User: Which surface of the target does this minibinder cover? The target is TATA-box-binding protein from Dothideomycetidae.

Target: MRIREPKTTALIFASGKMVVTGAKSEDDVKLASRKYTRVLQKLGFNTKFTEFKTQNIVASCDIKFPVRLEGLANRHHMFSSYESELFPGLIYCMMKPKVVLLIFVSGKLVLTGAKVREELYQAFELIYPVLSDFRKT

Starting binder: MKFYDIAIVDNGKKKKGKKKTEIMYLYVPIDDNEENYVYQEYTVTDEDIADSIKPKIGFYKKNR

This is the structural model for those sequences.
Amino acid sequence: MRIREPKTTALIFASGKMVVTGAKSEDDVKLASRKYTRVLQKLGFNTKFTEFKTQNIVASCDIKFPVRLEGLANRHHMFSSYESELFPGLIYCMMKPKVVLLIFVSGKLVLTGAKVREELYQAFELIYPVLSDFRKT
Amino acid sequence: MKFYDIAIVDNGKKKKGKKKTEIMYLYVPIDDNEENYVYQEYTVTDEDIADSIKPKIGFYKKNR
């Protein structure tokens, strides 16, 4: 099921539970969840918006410079997985905060595994100097 | 920074019934022309949704 405002997708289970994705803010995911609940009620389902929990937050951003992934993986071998023939980005498993960063040569980043936005911001602040050290000239 | 939230909404009594597994995808573009994506594949079950949201990560390039 999809709605366009906020633009989201929902998986709906027979238990009445939903998984909602694609919202760009907590307010948007709550609004979308309420809209989905209303649609189900209009269809005759006995559903209520009773409990809401953000389970995972994904972020994307662009640091605007290219990165030497091989060098980064070498220095941070314990946290890094970089096999360019299997996956074009470096997979960085940060332990504190516990966040997975996908780092691409272009400077595009994808951060996932956070339950609050503060973890994503903290992970970015920690990785940024590392990325700068491996800036491609 | 663009955000993509995944949330669980509990809105009913749990029913004893068949365990159902669904696959959900989240695509995030990684280039300006949106030809290359990282995707996250979520295997979600009705009975244990919180533990089911552990994504597999992959790469997708649009075919010609």
């Amino acid at each position: 099921m999809r709605i366009r405002e906020p633009k989201t997708t929902a998986l709906i289970f027979a238990s009445g539970k939903m998984v909602v994705t694609g919202a760009k803010s907590e307010d948007d995911v709550k609004l979308a969840s309420r809209k989905y609940t209303r649609v189900l009620q209009k269809l005759g389902f006995n559903t209520k918006f009773t409990e809401f929990k953000t389970q995972n937050i994904v972020a994307s951003c662009d640091i605007k410079f290219p990165v030497r992934l091989e060098g980064l993986a070498n220095r941070h071998h314990m946290f890094s997985s970089y096999e360019s023939e299997l996956f074009p980005g470096l997979i960085y498993c940060m332990m504190k905060p516990k966040v997975v960063l996908l780092i691409f040569v272009s400077g595009k980043l994808v951060l996932t595994g956070a339950k609050v936005r503060e973890e994503l911001y903290q992970a970015f602040e920690l990785i940024y100097p590392v990325l700068s050290d491996f800036r491609k000239t | 920074m663009k955000f993509y939230d995944i949330a669980i909404v509990d809105n009913g009594k749990k029913k004893k019934g068949k365990k159902k597994t669904e696959i959900m995808y989240l695509y995030v573009p990684i280039d300006d022309n949106e030809e290359n994506y990282v995707y996250q594949e979520y295997t979600v079950t009705d009975e244990d949704i919180a533990d089911s949201i552990k994504p597999k990560i992959g790469f997708y390039k649009k075919n010609r």

Reply: It covers a broad stretch of the target's β-sheet, plus neighboring loops and helices. The binder's first strand forms backbone hydrogen bonds with target strands, while its other strands lie over hydrophobic target residues such as Leu11, Phe13, Val58 and Phe104. All structures and binding effects here are computed, and none has been tested experimentally.

User: What happens with binder Asp5 to Ser? The aspartate touches target Ile57 and forms a salt bridge with Arg117.

Reply: Predicted binding is about the same as for the parent, meaning the best design so far. Serine loses both contacts and a backbone bond to target Gly22, so the salt bridge appears dispensable.

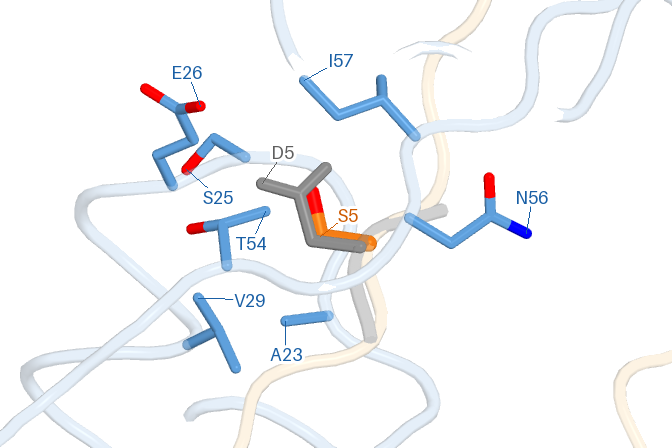
Binder Asp5 to Ser near target Ala23 and Ile57, with the old side chain gray, the new one orange and target residues blue. Throughout, dashed lines are the polar contacts of just the one model drawn; the discussion ignores those that don't recur across predictions.

User: And binder Ala7 to Ser with Ile8 to Asn? They touch target Phe52 and Gln55, respectively.

Reply: This variant is predicted to bind much like the parent. Both contacts persist, and Ser7 adds a hydrogen bond to target Thr54. Backbone pairing also survives, which may explain the tolerance.

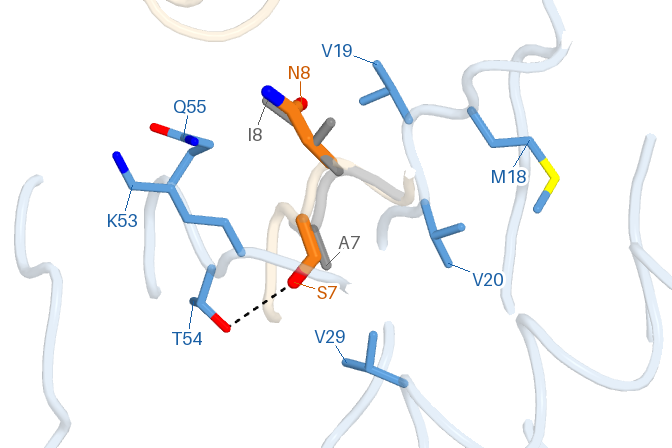
Binder Ala7 to Ser and Ile8 to Asn, with target Val20, Thr54 and Gln55.

User: Binder Ile6 rests against target Thr21 and Asn56, and binder Gln40 hydrogen-bonds to target Thr112. What about Ile6 to His with Gln40 to Tyr?

Reply: Little change in binding is predicted. His6 hydrogen-bonds to target Thr21, while Tyr40 gives up the Thr112 bond and lies against target Val58, Val110 and Thr112. The gains and losses may cancel.

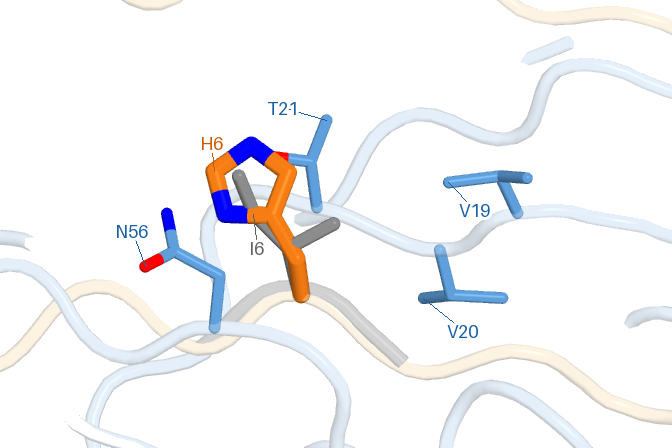
Binder Ile6 to His beside target Thr21 and Asn56.

User: What about binder Lys2 to Glu with Ile57 to Leu? Lys2 pairs with the backbone of target Ser60, and the isoleucine meets target Phe87 and Leu102.

Reply: Predicted binding holds steady. Glu2 keeps the pairing and gains a salt bridge to target Lys24, while the leucine trades target Phe87 for Ile91. The new charge pair may scarcely repay the cost of shedding water.

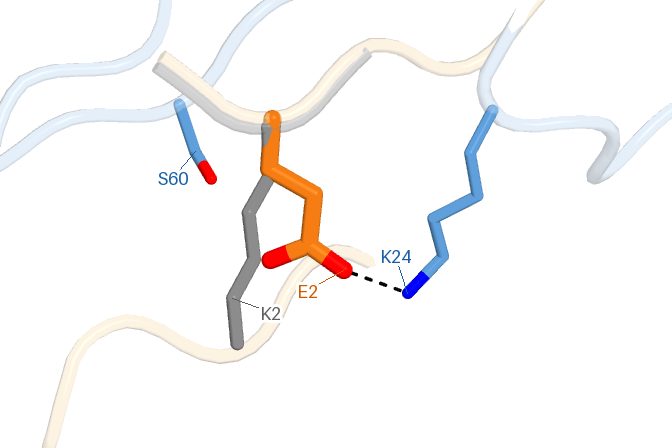
Binder Lys2 to Glu with target Lys24 and Ser60.

User: Suppose binder Asp5 to Tyr comes with Ile30 to Phe. Asp5 has its bridge to target Arg117, and Ile30 touches target Phe104.

Reply: Together they leave predicted binding about level. Tyr5 spreads over target Lys24, Ser25, Glu26, Val29, Thr54, Ile57 and Arg117, and Phe30 additionally reaches target Lys108. Binder Ile8 loses its contact with target Gln55. A wider footprint evidently need not bring a net gain.

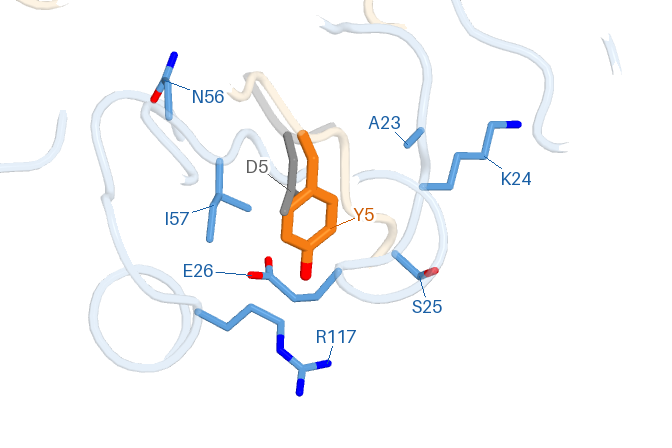
Binder Asp5 to Tyr among target Lys24, Glu26, Ile57 and Arg117.

User: How about binder Val28 to Asp with Ile30 to Val? Val28 only grazes target Val58, Ser60 and Val110, while Ile30 leans on target Phe104.

Reply: The pair is predicted to weaken binding. No reliable bound arrangement emerges, so the new contacts are unknown. A charge beside the target's valines could be costly, as could shrinking residue 30, but this variant cannot separate the two.

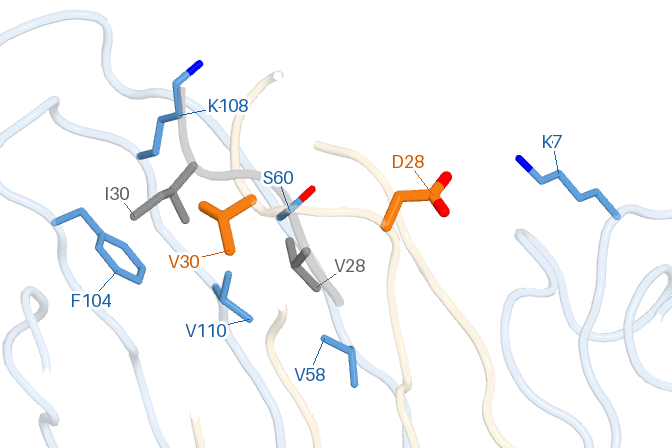
Binder Val28 to Asp and Ile30 to Val near target Val58, Phe104 and Val110.

User: Binder Met1 contacts target Ala59, Cys61, Tyr121 and Phe124, and binder Phe3 contacts target Ile57, Ala59, Arg117, Leu120 and Tyr121. What do Met1 to Ile and Phe3 to Met do?

Reply: The variant is predicted to bind worse, and its placement is uncertain. Both replacements are hydrophobic, so this patch between strand and helix probably needs particular shapes as well. Either substitution could be responsible.

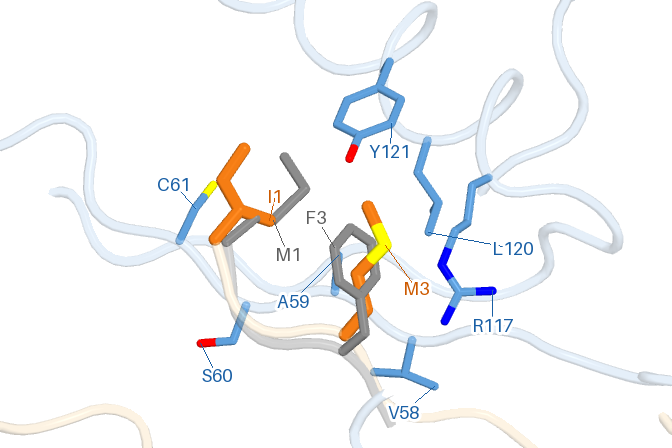
Binder Met1 to Ile and Phe3 to Met with target Ala59, Leu120 and Tyr121.

User: And binder Ala7 to Arg with Asp10 to Asn? Ala7 touches target Phe52, while Asp10 touches target Lys17 and sits near the like-charged Glu51.

Reply: Binding is expected to stay similar. Arg7 forms a salt bridge with target Glu26 but approaches the positive Arg117. Asn10 removes a repulsion but loses contacts with target Lys17 and Thr50. Each looks like a trade.

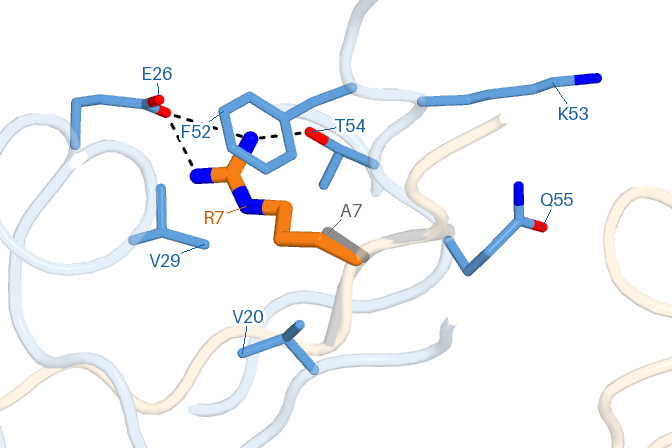
Binder Ala7 to Arg near target Glu26, Phe52 and Thr54.

User: Binder Asp51 makes no lasting contact with the target. What does Asp51 to Ile do?

Reply: It makes no appreciable difference to predicted binding. Ile51 reaches target Gln55, perhaps too modest a contact to matter.

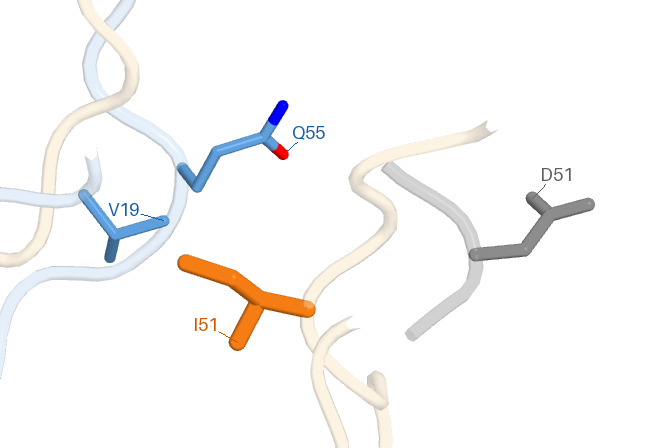
Binder Asp51 to Ile near target Val19 and Gln55, with the old binder overlaid on the new pose.

User: What about binder Val28 to Ala alone, given the valine's light contact with target Val58, Ser60 and Val110?

Reply: That is predicted to weaken binding, with no dependable model of the complex. Alanine is uncharged, so charge cannot explain both results at this position. Valine may fill a small space or, being β-branched, stabilize the binder's own strand.

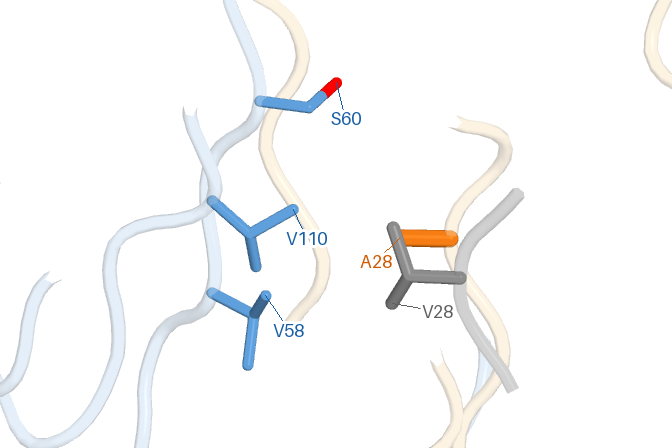
Binder Val28 to Ala beside target Val58, Ser60 and Val110.

User: And binder Asp5 to Tyr alone, replacing the aspartate next to target Ile57 and Arg117?

Reply: This variant is predicted to bind better, and it replaces the starting design as the parent. The ring again lies across target Lys24 through Glu26, Val29, Thr54, Ile57 and Arg117, and that broad contact probably outweighs the lost salt bridge. The comparison suggests that binder Phe30 offset the benefit earlier.

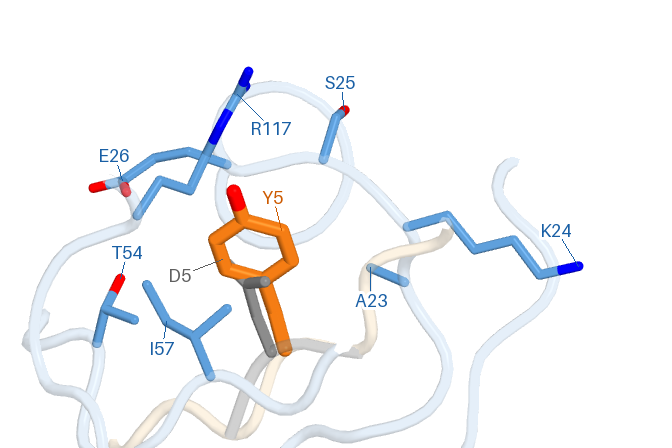
Binder Asp5 to Tyr with target Lys24, Glu26, Thr54 and Arg117.

User: Binder Tyr4 lies against target Val58, and binder Val44 against target Leu11 and Phe13. What follows from Tyr4 to Ser with Val44 to Pro?

Reply: The variant is predicted to bind far worse, and it cannot be placed reliably. Serine removes an aromatic surface, and proline removes a backbone hydrogen-bond donor within a strand. Either or both could do the damage.

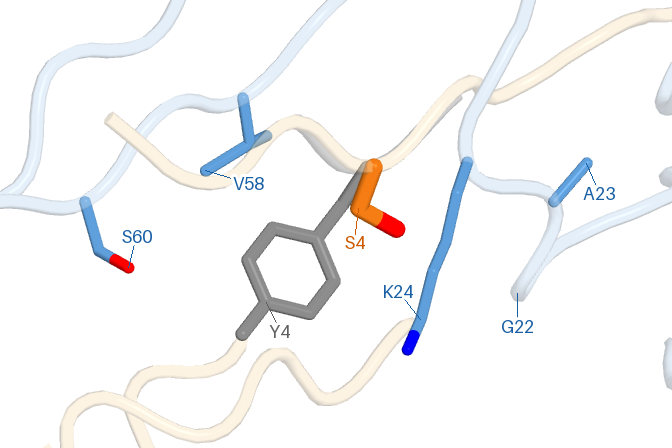
Binder Tyr4 to Ser near target Lys24, Val58 and Ser60.

User: What about binder Tyr42 to Phe? The tyrosine hydrogen-bonds to target Asn56.

Reply: Predicted binding is essentially unchanged. Phe42 has no persistent target contact, so that hydrogen bond seems to contribute little.

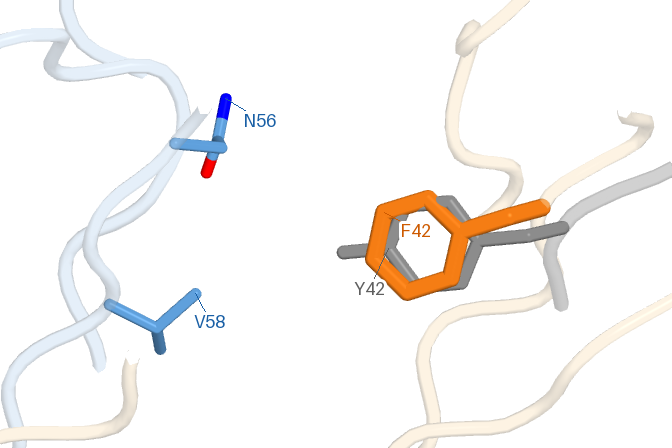
Binder Tyr42 to Phe with target Asn56 and Val58.

User: And binder Gln40 to Ile with Asp46 to Glu? Gln40 bonds to target Thr112, while Asp46 touches target Phe13 and bonds to Ser15.

Reply: The prediction is a tie with the parent. Ile40 swaps its hydrogen bond for nonpolar contact with target Val58 and Thr112, and Glu46 adds bonds to target Ser15 and Lys17. Binder Tyr5 loses touch with target Arg117, so the changes may balance.

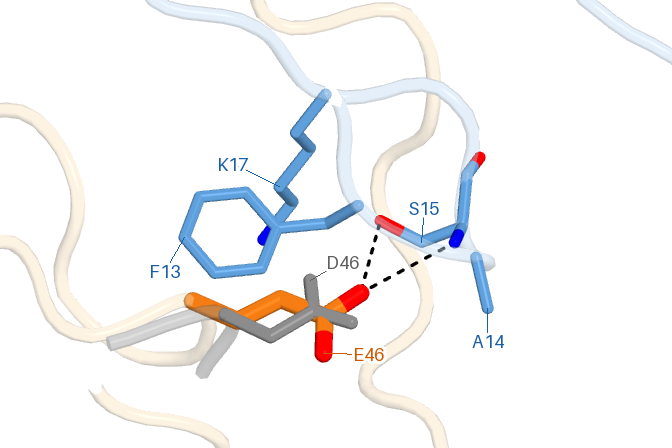
Binder Asp46 to Glu beside target Phe13, Ser15 and Lys17.

User: In this parent, binder Ile6 touches target Asn56, and binder Ile49 touches target Phe13, Lys17 and Val19. What about Ile6 to Thr with Ile49 to Gly?

Reply: The pair is predicted to strengthen binding, and both join Tyr5 in the parent. Thr6 keeps its backbone pairing and hydrogen-bonds to target Thr21, while Gly49 gives up the isoleucine's contacts. Histidine also bonded to Thr21 without a net gain, so threonine's compact, strand-favoring shape may matter, or glycine may relax its loop. Neither can be credited alone.

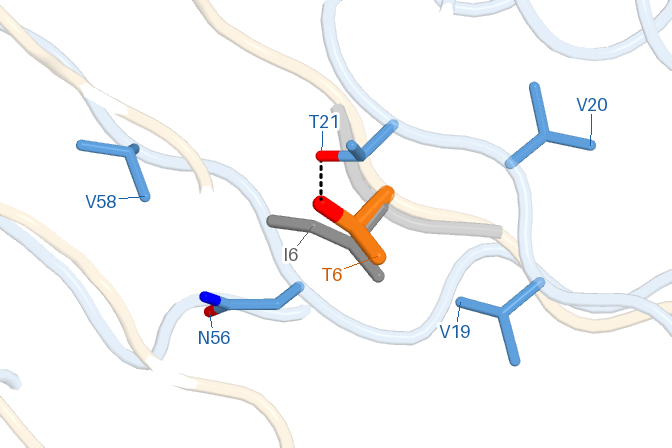
Binder Ile6 to Thr with target Val19, Thr21 and Asn56.

User: What about binder Glu22 to Lys with Asp51 to Ile? Glu22 lies over target Leu11 and Phe13, and Asp51 still has no regular partner.

Reply: This variant is predicted to bind better and becomes the parent. Lys22 keeps those contacts and hydrogen-bonds to the backbone of target Ile12. Ile51 now meets target Phe13 and Lys17, which binder Ile49 used to cover. That vacancy might make a previously neutral substitution useful, although Lys22 could equally explain the gain.

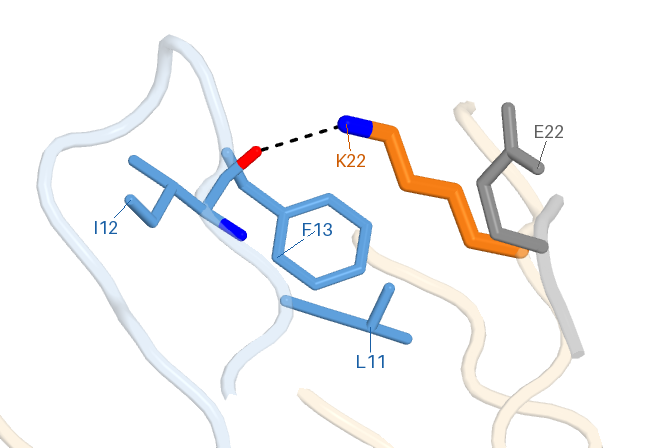
Binder Glu22 to Lys beside target Leu11, Ile12 and Phe13.

User: Which design comes out best overall?

Reply: That latest parent, which is predicted to bind far better than the start. It carries Asp5 to Tyr, Ile6 to Thr, Glu22 to Lys, Ile49 to Gly and Asp51 to Ile.

Final binder: MKFYYTAIVDNGKKKKGKKKTKIMYLYVPIDDNEENYVYQEYTVTDEDGAISIKPKIGFYKKNR

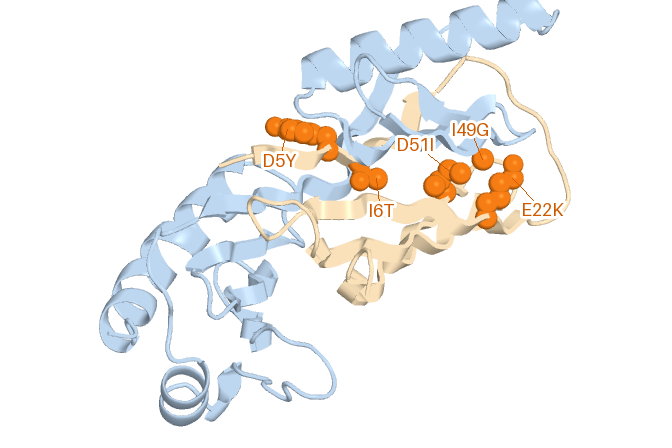
The final complex, with the target pale blue, the binder pale orange and side chains that differ from the start as orange spheres.

User: So what does this target want from a binder?

Reply: The predictions favor a first strand that pairs with the target's backbone, with binder Met1 and Phe3 kept against the hydrophobic patch around target Ala59 and Tyr121. A broad aromatic side chain, tyrosine, at binder position 5 is the only gain traced to a single substitution. Also favored in the binder, as pairs, are small polar Thr6 with flexible Gly49, and then long Lys22 with hydrophobic Ile51 around target Phe13.

They argue for keeping binder Val28, despite its slight contact, and Ile30. They disfavor reshaping positions 1 and 3 together, and especially combining serine at 4 with proline at 44. Binder positions 2, 7, 8, 10, 40, 42, 46 and 57 tolerate the substitutions tried, but variants adding hydrogen bonds or salt bridges there show no clear gain in predicted binding.